Designing an antibody Fv against ribosomal protein uL22

The starting design is an antibody Fv that sits on a largely helical face of large ribosomal subunit protein uL22 from Bacteria division TA06. All structures and substitution effects here come from computer prediction, not from experiment.

Target: MEARAVSRFVRVSPRKARAVVDLIRGKDVSEALTVLKFLRRRAGKFVEKVVKSAASNAIDIAGKNKLDMDRLYIKEARVDEGARMKRFRPRAYGRASMIRHRTSHITVVVEEKKA

Starting design: VH: EVQLVESGAEVKKPGASVKVSCKASGYTDTTYLIHWVRQAPGQRLEWMGWILFNDGTTKYSQKFQDRVTITRDTSASTAYMELSSLRSEDTAIYYCARMDGFDEDNISQYGDIGLEYWGQGTLVTVSS VL: QSALTQPASVSGSPGQSITISCTGTSSDVGRLEYVSWFQQHPGKAPKLMLYDVSKRASGVSSRFSGSKSGNTASLTISGLQAEDEADYYCSSRLKGLREVFGGGTKLTVL

This is the structural model for those sequences.
Amino acid sequence: MEARAVSRFVRVSPRKARAVVDLIRGKDVSEALTVLKFLRRRAGKFVEKVVKSAASNAIDIAGKNKLDMDRLYIKEARVDEGARMKRFRPRAYGRASMIRHRTSHITVVVEEKKA
Amino acid sequence: EVQLVESGAEVKKPGASVKVSCKASGYTDTTYLIHWVRQAPGQRLEWMGWILFNDGTTKYSQKFQDRVTITRDTSASTAYMELSSLRSEDTAIYYCARMDGFDEDNISQYGDIGLEYWGQGTLVTVSS
Amino acid sequence: QSALTQPASVSGSPGQSITISCTGTSSDVGRLEYVSWFQQHPGKAPKLMLYDVSKRASGVSSRFSGSKSGNTASLTISGLQAEDEADYYCSSRLKGLREVFGGGTKLTVL
Repeated sequence: MEARAVSRFVRVSPRKARAVVDLIRGKDVSEALTVLKFLRRRAGKFVEKVVKSAASNAIDIAGKNKLDMDRLYIKEARVDEGARMKRFRPRAYGRASMIRHRTSHITVVVEEKKA
Repeated sequence: EVQLVESGAEVKKPGASVKVSCKASGYTDTTYLIHWVRQAPGQRLEWMGWILFNDGTTKYSQKFQDRVTITRDTSASTAYMELSSLRSEDTAIYYCARMDGFDEDNISQYGDIGLEYWGQGTLVTVSS
Repeated sequence: QSALTQPASVSGSPGQSITISCTGTSSDVGRLEYVSWFQQHPGKAPKLMLYDVSKRASGVSSRFSGSKSGNTASLTISGLQAEDEADYYCSSRLKGLREVFGGGTKLTVL
């Protein structure tokens, strides 16, 4: 039994998000959630949300009381680059500054552990 | 500078409860664990549990899970450990210790996280 | 019995080197993940000396070094000094950021 969740256009750079998903890949869902809560910045919260969503999807597919979250592990976790957001701020004498907002697509797949 | 200050020594009778406080100072970030560790006279350090200060998530040692409750008050920057149904063998020094969270810009810090900051310890004596 | 086994005591003379061992004795502890070492003088809280097997805590002398081989982590103190006389504890990080401590080793400097 497996289930997935995807969060698209997350406001975190792909490099930062990949570091986080690499840390949790292969862990039990409960362990992964503990580690993610321990991250100081936003990338941990974004990844945590996707992990929770994937686990909820697995429980929904299995049916009420048929699957304990403690039976799930992170089978797959990956980050794809989302669209870049470019903004320009006009300044005097034709000068401009560019602001780059990188986004990520975060995918988590959870699977039931074998006995 | 991180400091952990614990409440004063306590004397209790068997069957009572004790609540030890641990006040953290020196910053505003709440992404850290407060661990509780006790040490009976002449004995080893014994891990009891932790609380994640930002959301109140707890984990307990199997040995203590039926008798220990760890809580926090974020407005006071204080964690609490309450141990119920005290016995004479619960006579010990109770320490709080802090484990800081880490930054995703430096993910290797997960391996660098240790129990760097300790309270001064709270002696709890259980006698009749 | 403790899941981390340390010798009860070790001793050495000033200027010598000593090694304190810490051995895992169960499947959860036998991996010795994120091993730390603590120094504790009488009446004082433990002080973190090493973490992640071999990394020194801030302000800790390079006389303190750590290593791991198989199920055994080691703390080595070179150039022993009288103030090194203390109890030493190893710890290992378990699943869920839980901690387990060794039984402690009393270091005597003769």

Numbering runs sequentially along each chain. Binder residues are labelled heavy or light; all others belong to the target. Heavy T31, L33 and M99 and light L97 surround target F38. Heavy D55, D103 and D105 form salt bridges with target K37, R41 and K16, and light K95 pairs with target D28. Each mutant is compared with the reference, the best design so far.

1. What comes of heavy D to E at position 100, heavy I to T at 113 and light G to N at 96? Result: predicted binding is essentially unchanged. Heavy E100 gains a salt bridge to target R40, heavy T113 grazes F38, and light N96 adds packing on E31 while keeping the backbone hydrogen bond. These extra contacts bring no net benefit, and the reference stays.

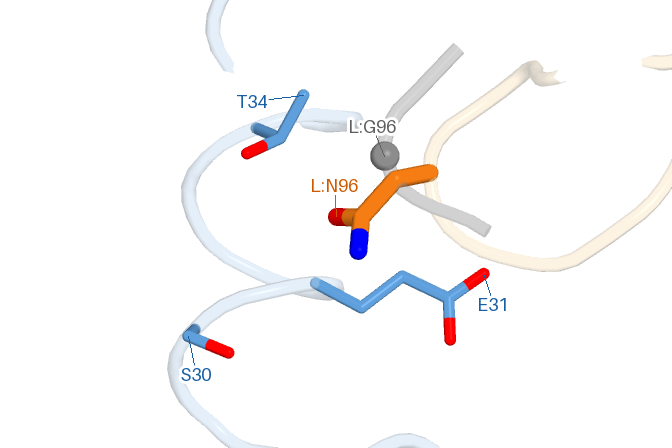
Light G96N near target S30, E31 and T34, with the old side chain gray, the new one orange and target residues blue. These views use one predicted model apiece and draw its polar contacts as dashes; the text follows the consensus of the predictions, so the two can differ.

2. How about heavy D to A at position 29, with light K to E at 95 and L to M at 97? Result: the modelled interaction gets much weaker, with no reliable pose. Light K95 pairs with target D28 and lies against E31, so an acid there plausibly brings repulsion. The change at light L97, which touches F38, may also contribute.

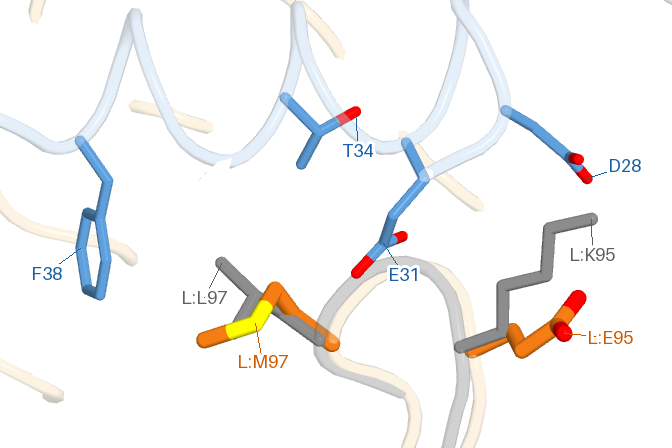
Light K95E and L97M overlaid on the earlier pose, near target D28, E31, T34 and F38.

3. What follows from heavy G to A at position 101, F to L at 102 and Y to F at 110, plus light K to Q at 95? Result: this is expected to be a far weaker binder, and its placement is uncertain. The substitutions disturb backbone partners of target R40, packing on L23 and the salt bridge to D28 all at once.

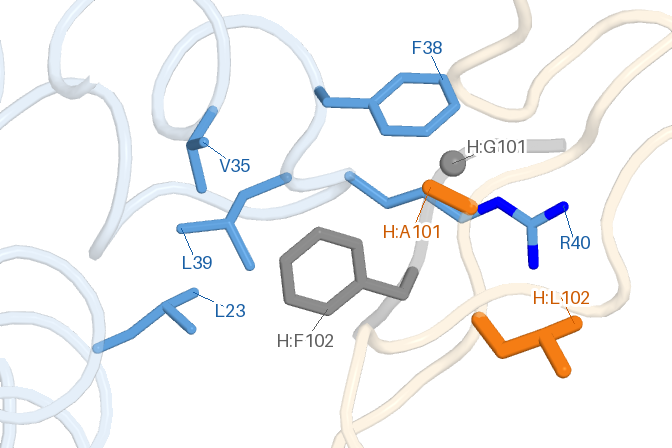
Heavy F102L and G101A overlaid on the earlier pose, near target L23, F38, L39 and R40.

4. What does heavy G to S at position 101 do alone? Result: predicted binding is stronger, and this mutant becomes the reference. Glycine offers a backbone hydrogen bond to target R40; serine bonds to the backbone of both F38 and R40 and packs on F38. Its small polar side chain apparently offsets the contacts that heavy F102 loses with L39 and R40.

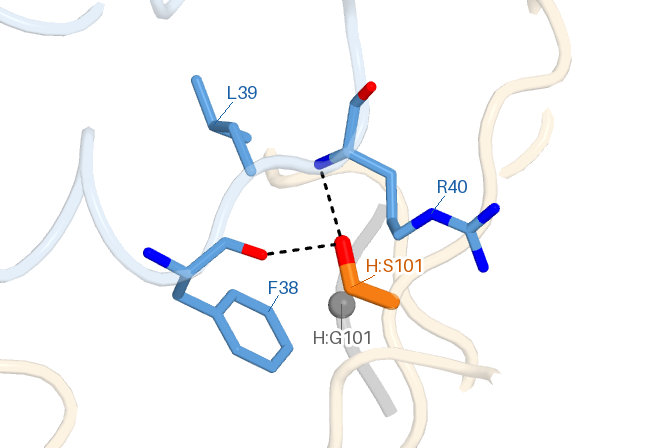
Heavy G101S beside target F38, L39 and R40.

5. What about heavy T to D at position 30 and K to L at 59, with light L to M at 97? Result: the combination is computed to be highly unfavorable, leaving no dependable pose. The original residues hydrogen-bond to target R40, pack on T34 and pack on F38, respectively. Any of these contacts could matter.

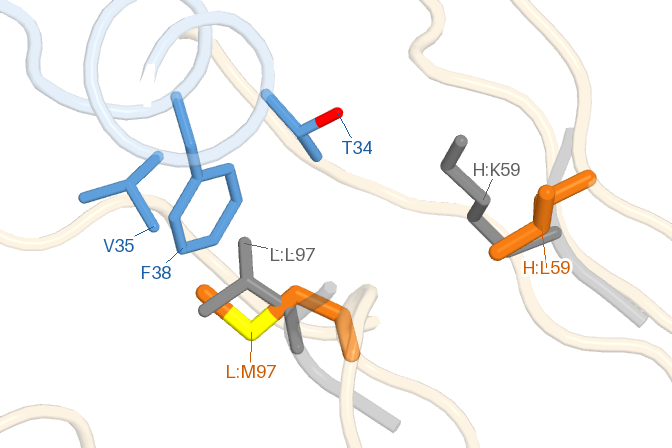
Light L97M and heavy K59L near target T34, V35 and F38.

6. How does the heavy chain take L to F at position 33, K to E at 59 and E to F at 104? Result: predicted binding is much weaker, and no convincing pose emerges. A ring at heavy 33 may crowd target F38, but the mutant also reverses a charge beside T34 and removes an acid near R41.

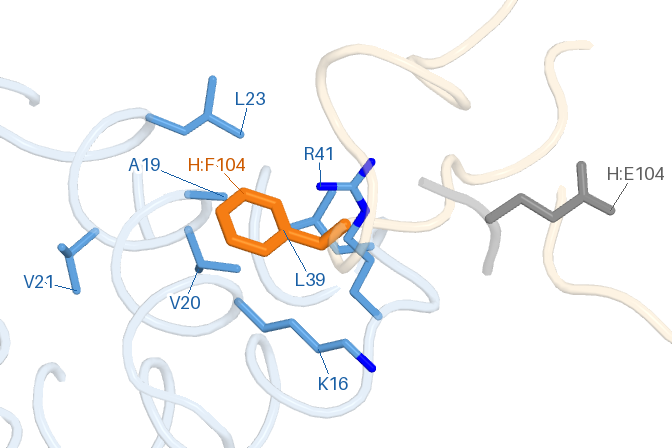
Heavy E104F overlaid on the earlier pose, near target K16, V20, L39 and R41.

7. What is the effect of light L to W at position 97? Result: it is expected to reduce affinity sharply, and the pose is unresolved. Leucine packs on target F38, and tryptophan probably does not fit that space. Both methionine mutants also fare poorly, though neither isolates this position.

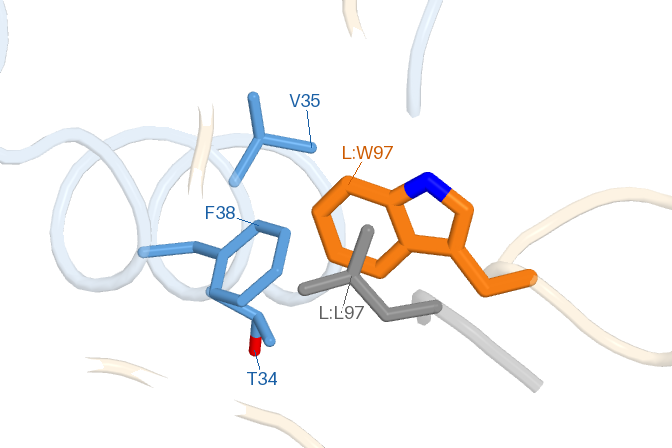
Light L97W near target T34, V35 and F38.

8. And heavy S to W at position 101? Result: the modelled interaction gets far weaker, with no trustworthy placement. Serine lies close against the target backbone at F38 and R40, where a large indole likely has no room.

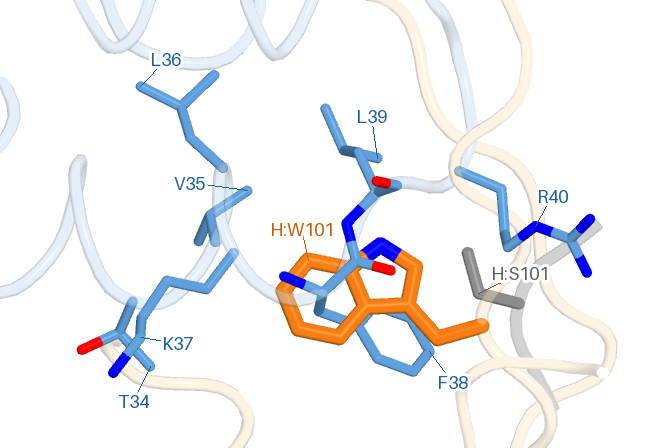
Heavy S101W overlaid on the earlier pose, near target K37, F38, L39 and R40.

9. What happens with heavy L to Q at position 33, D to Y at 103 and Y to D at 110, plus light E to D at 33? Result: a much weaker binder is expected, without a settled pose. Polar groups replace side chains packing on target F38, L23 and V35. An acid beside R40 also disappears, and the one pairing with K27 shortens, so the cause is unclear.

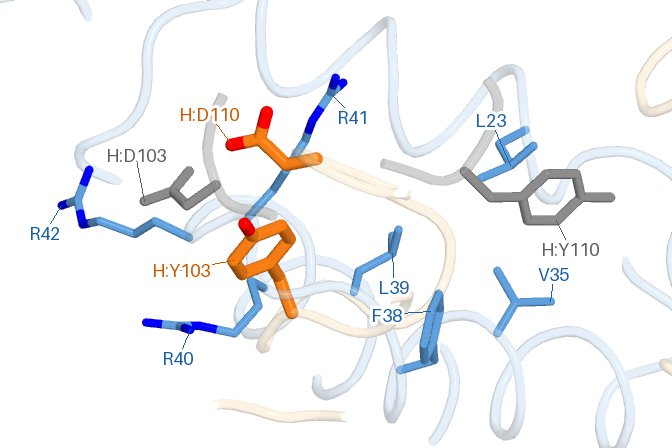
Heavy Y110D and D103Y overlaid on the earlier pose, near target L23, V35, R40 and R41.

10. What of heavy M to Q at position 99 and F to M at 102, with light G to Y at 96? Result: the set is expected to enhance affinity and becomes the reference. Heavy 99 still packs on target F38, and heavy 102 still only brushes R40. Light Y96 covers S30, E31 and T34, which glycine scarcely reaches, and its backbone bonds to E31. That is a plausible source of the gain, though it is not tested alone.

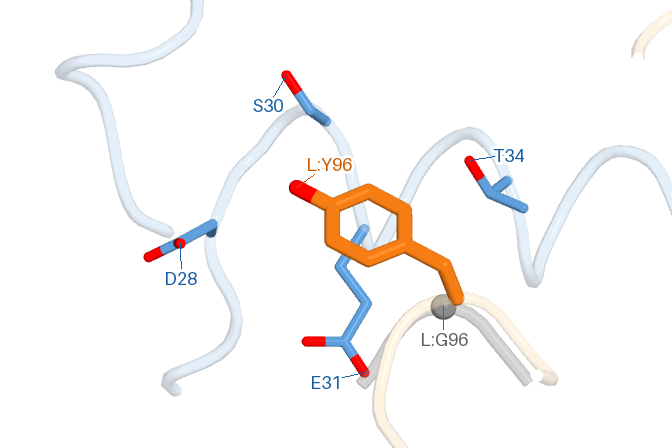
Light G96Y beside target D28, S30, E31 and T34.

11. What do heavy L to F at positions 33 and 52, heavy S to G at 101 and light Y to H at 96 do together? Result: predicted binding is far weaker. The pose shifts, although the phenylalanines still touch target F38 and K37. Light H96 trades the backbone bond to E31 for a hydrogen bond to T34, and heavy T57 loses its bond to K37. New salt bridges to R40 do not compensate.

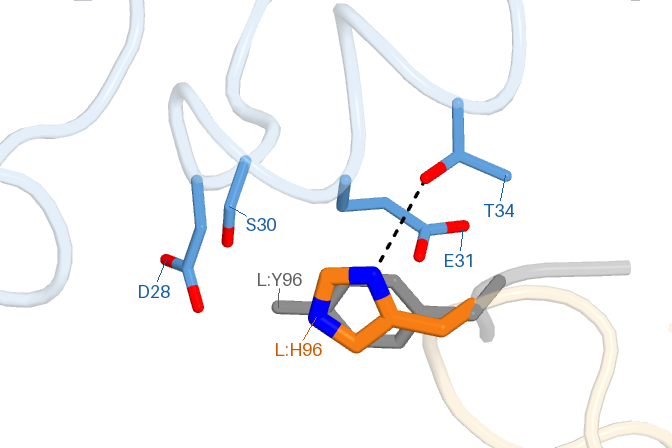
Light Y96H beside target D28, S30, E31 and T34.

12. What does heavy S to G at position 101 do by itself? Result: the modelled interaction holds about steady, and the reference keeps serine. With glycine, serine's contacts with target F38 go, but heavy M102 gains packing and a backbone bond there. This exchange may explain why serine's earlier advantage fades.

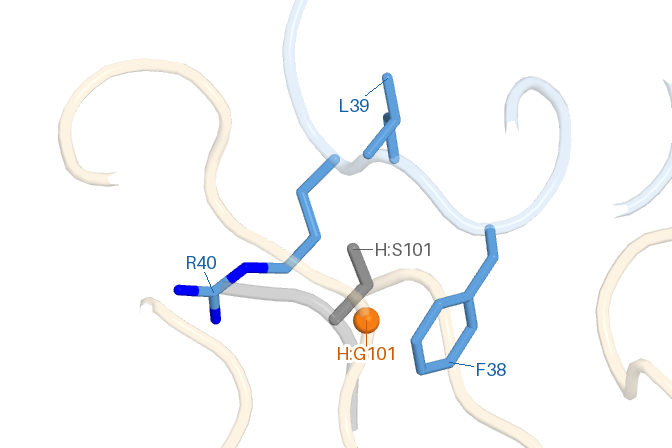
Heavy S101G beside target F38, L39 and R40.

13. How do heavy T to S at position 31, L to Q at 52, S to T at 101 and Y to G at 110 fare? Result: they are computed to be strongly unfavorable, and the pose is in doubt. Nonpolar surface is withdrawn from target F38, K37, L23 and V35, while threonine adds a branch in a probably tight spot.

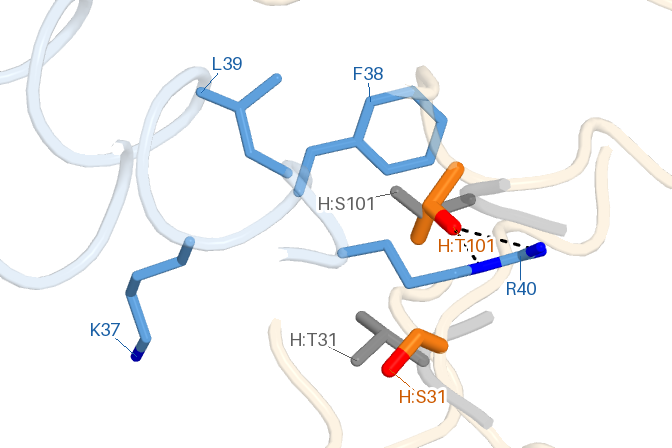
Heavy S101T and T31S near target K37, F38, L39 and R40.

14. What about heavy S to R at position 108? Result: predicted binding is weaker. Serine only skims target R41, whereas arginine lands near R15, suggesting charge repulsion. Heavy D103 and Y110 also lose packing on R40 and V35.

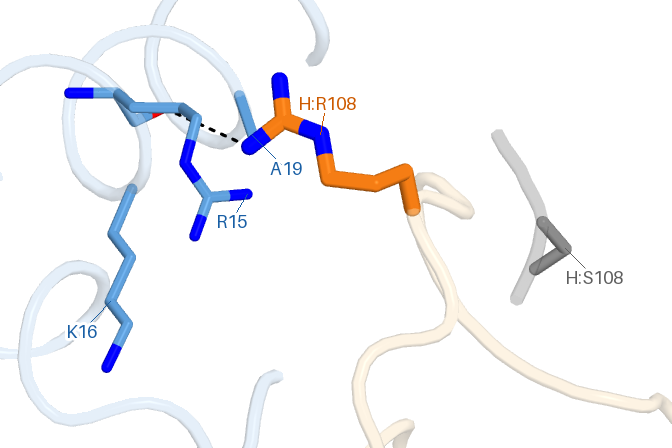
Heavy S108R near target R15, K16 and A19, with the old binder overlaid on the new pose.

15. What follows from heavy L to H at position 52, Q to R at 109, Y to R at 110 and G to L at 111? Result: the modelled interaction gets weaker. Heavy H52 adds a hydrogen bond to the backbone of target K37, but heavy 109 to 111 lose contact, including tyrosine's packing on L23 and V35. Two more arginines may suit this basic surface poorly.

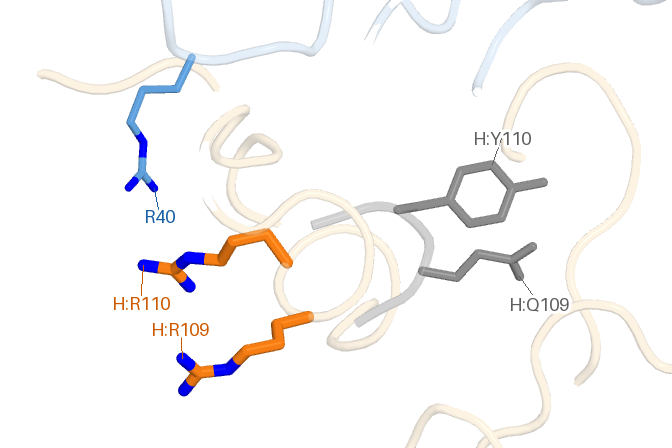
Heavy Y110R and Q109R with target R40, the old binder overlaid on the new pose.

16. And heavy D to G at position 103, Y to I at 110 and G to I at 111, with light Y to H at 96? Result: these are expected to reduce affinity. Light H96 keeps tyrosine's contacts, and heavy I110 packs on target A19, L23 and R41. However, heavy 103 loses its charge and its packing on R40, and heavy S101 loses both hydrogen bonds, which may outweigh the gains.

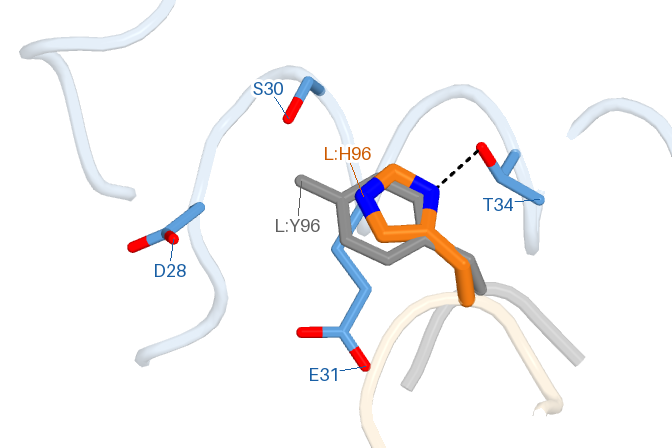
Light Y96H beside target D28, S30, E31 and T34.

17. What comes of heavy T to I at position 31, D to P at 100, S to G at 101 and I to L at 107? Result: this mutant is expected to be a stronger binder and becomes the reference. Heavy I31 offers target F38 a more hydrophobic partner, while heavy P100 grazes F38 and heavy L107 grazes A19 and L23. Heavy D29 gains a salt bridge to R40, and heavy M102 engages F38. Glycine alone is neutral, so the gain presumably involves the other substitutions.

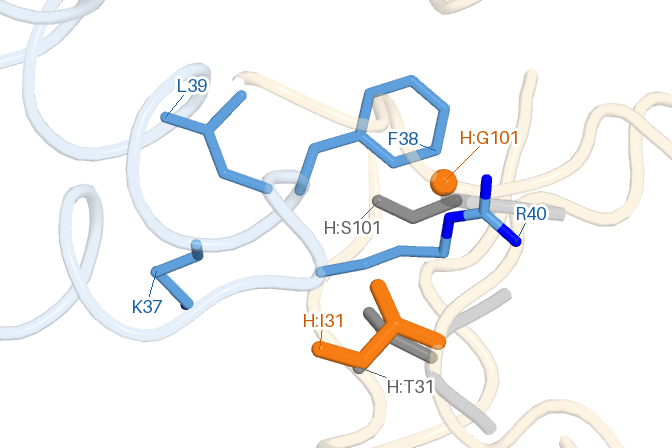
Heavy S101G and T31I near target K37, F38, L39 and R40.

Mutant 17 is the best overall, with a confidently modelled interface and much stronger predicted binding than the start. It carries heavy I31, Q99, P100, M102 and L107 and light Y96, with heavy 101 back to glycine.

Final design: VH: EVQLVESGAEVKKPGASVKVSCKASGYTDTIYLIHWVRQAPGQRLEWMGWILFNDGTTKYSQKFQDRVTITRDTSASTAYMELSSLRSEDTAIYYCARQPGMDEDNLSQYGDIGLEYWGQGTLVTVSS VL: QSALTQPASVSGSPGQSITISCTGTSSDVGRLEYVSWFQQHPGKAPKLMLYDVSKRASGVSSRFSGSKSGNTASLTISGLQAEDEADYYCSSRLKYLREVFGGGTKLTVL

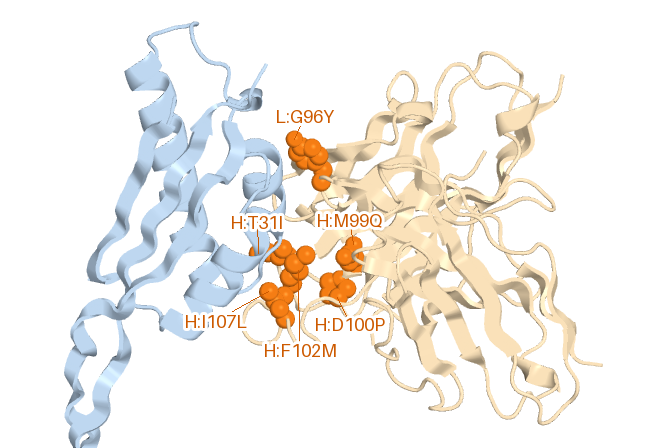
The final complex, with the target pale blue, the binder pale orange and side chains that differ from the start as orange spheres.

The predictions favor enclosing target F38 with medium-sized, mostly nonpolar side chains: heavy I31, L33, Q99 and M102 and light L97. Heavy 101 is best as glycine or serine, letting the loop hydrogen-bond to the target around F38 and R40. Acids at heavy 29, 55, 103 and 105 match target R40, K37, R41 and K16, while heavy E104 bonds to the backbone at R40, R41 and G44. Light K95 complements D28, and light Y96 covers S30, E31 and T34.

The predictions disfavor tryptophan at heavy 101 or light 97, and arginine at heavy 108 near target R15. Replacing heavy L33, L52 or Y110, or light K95, also looks risky, though that evidence comes only from combined substitutions.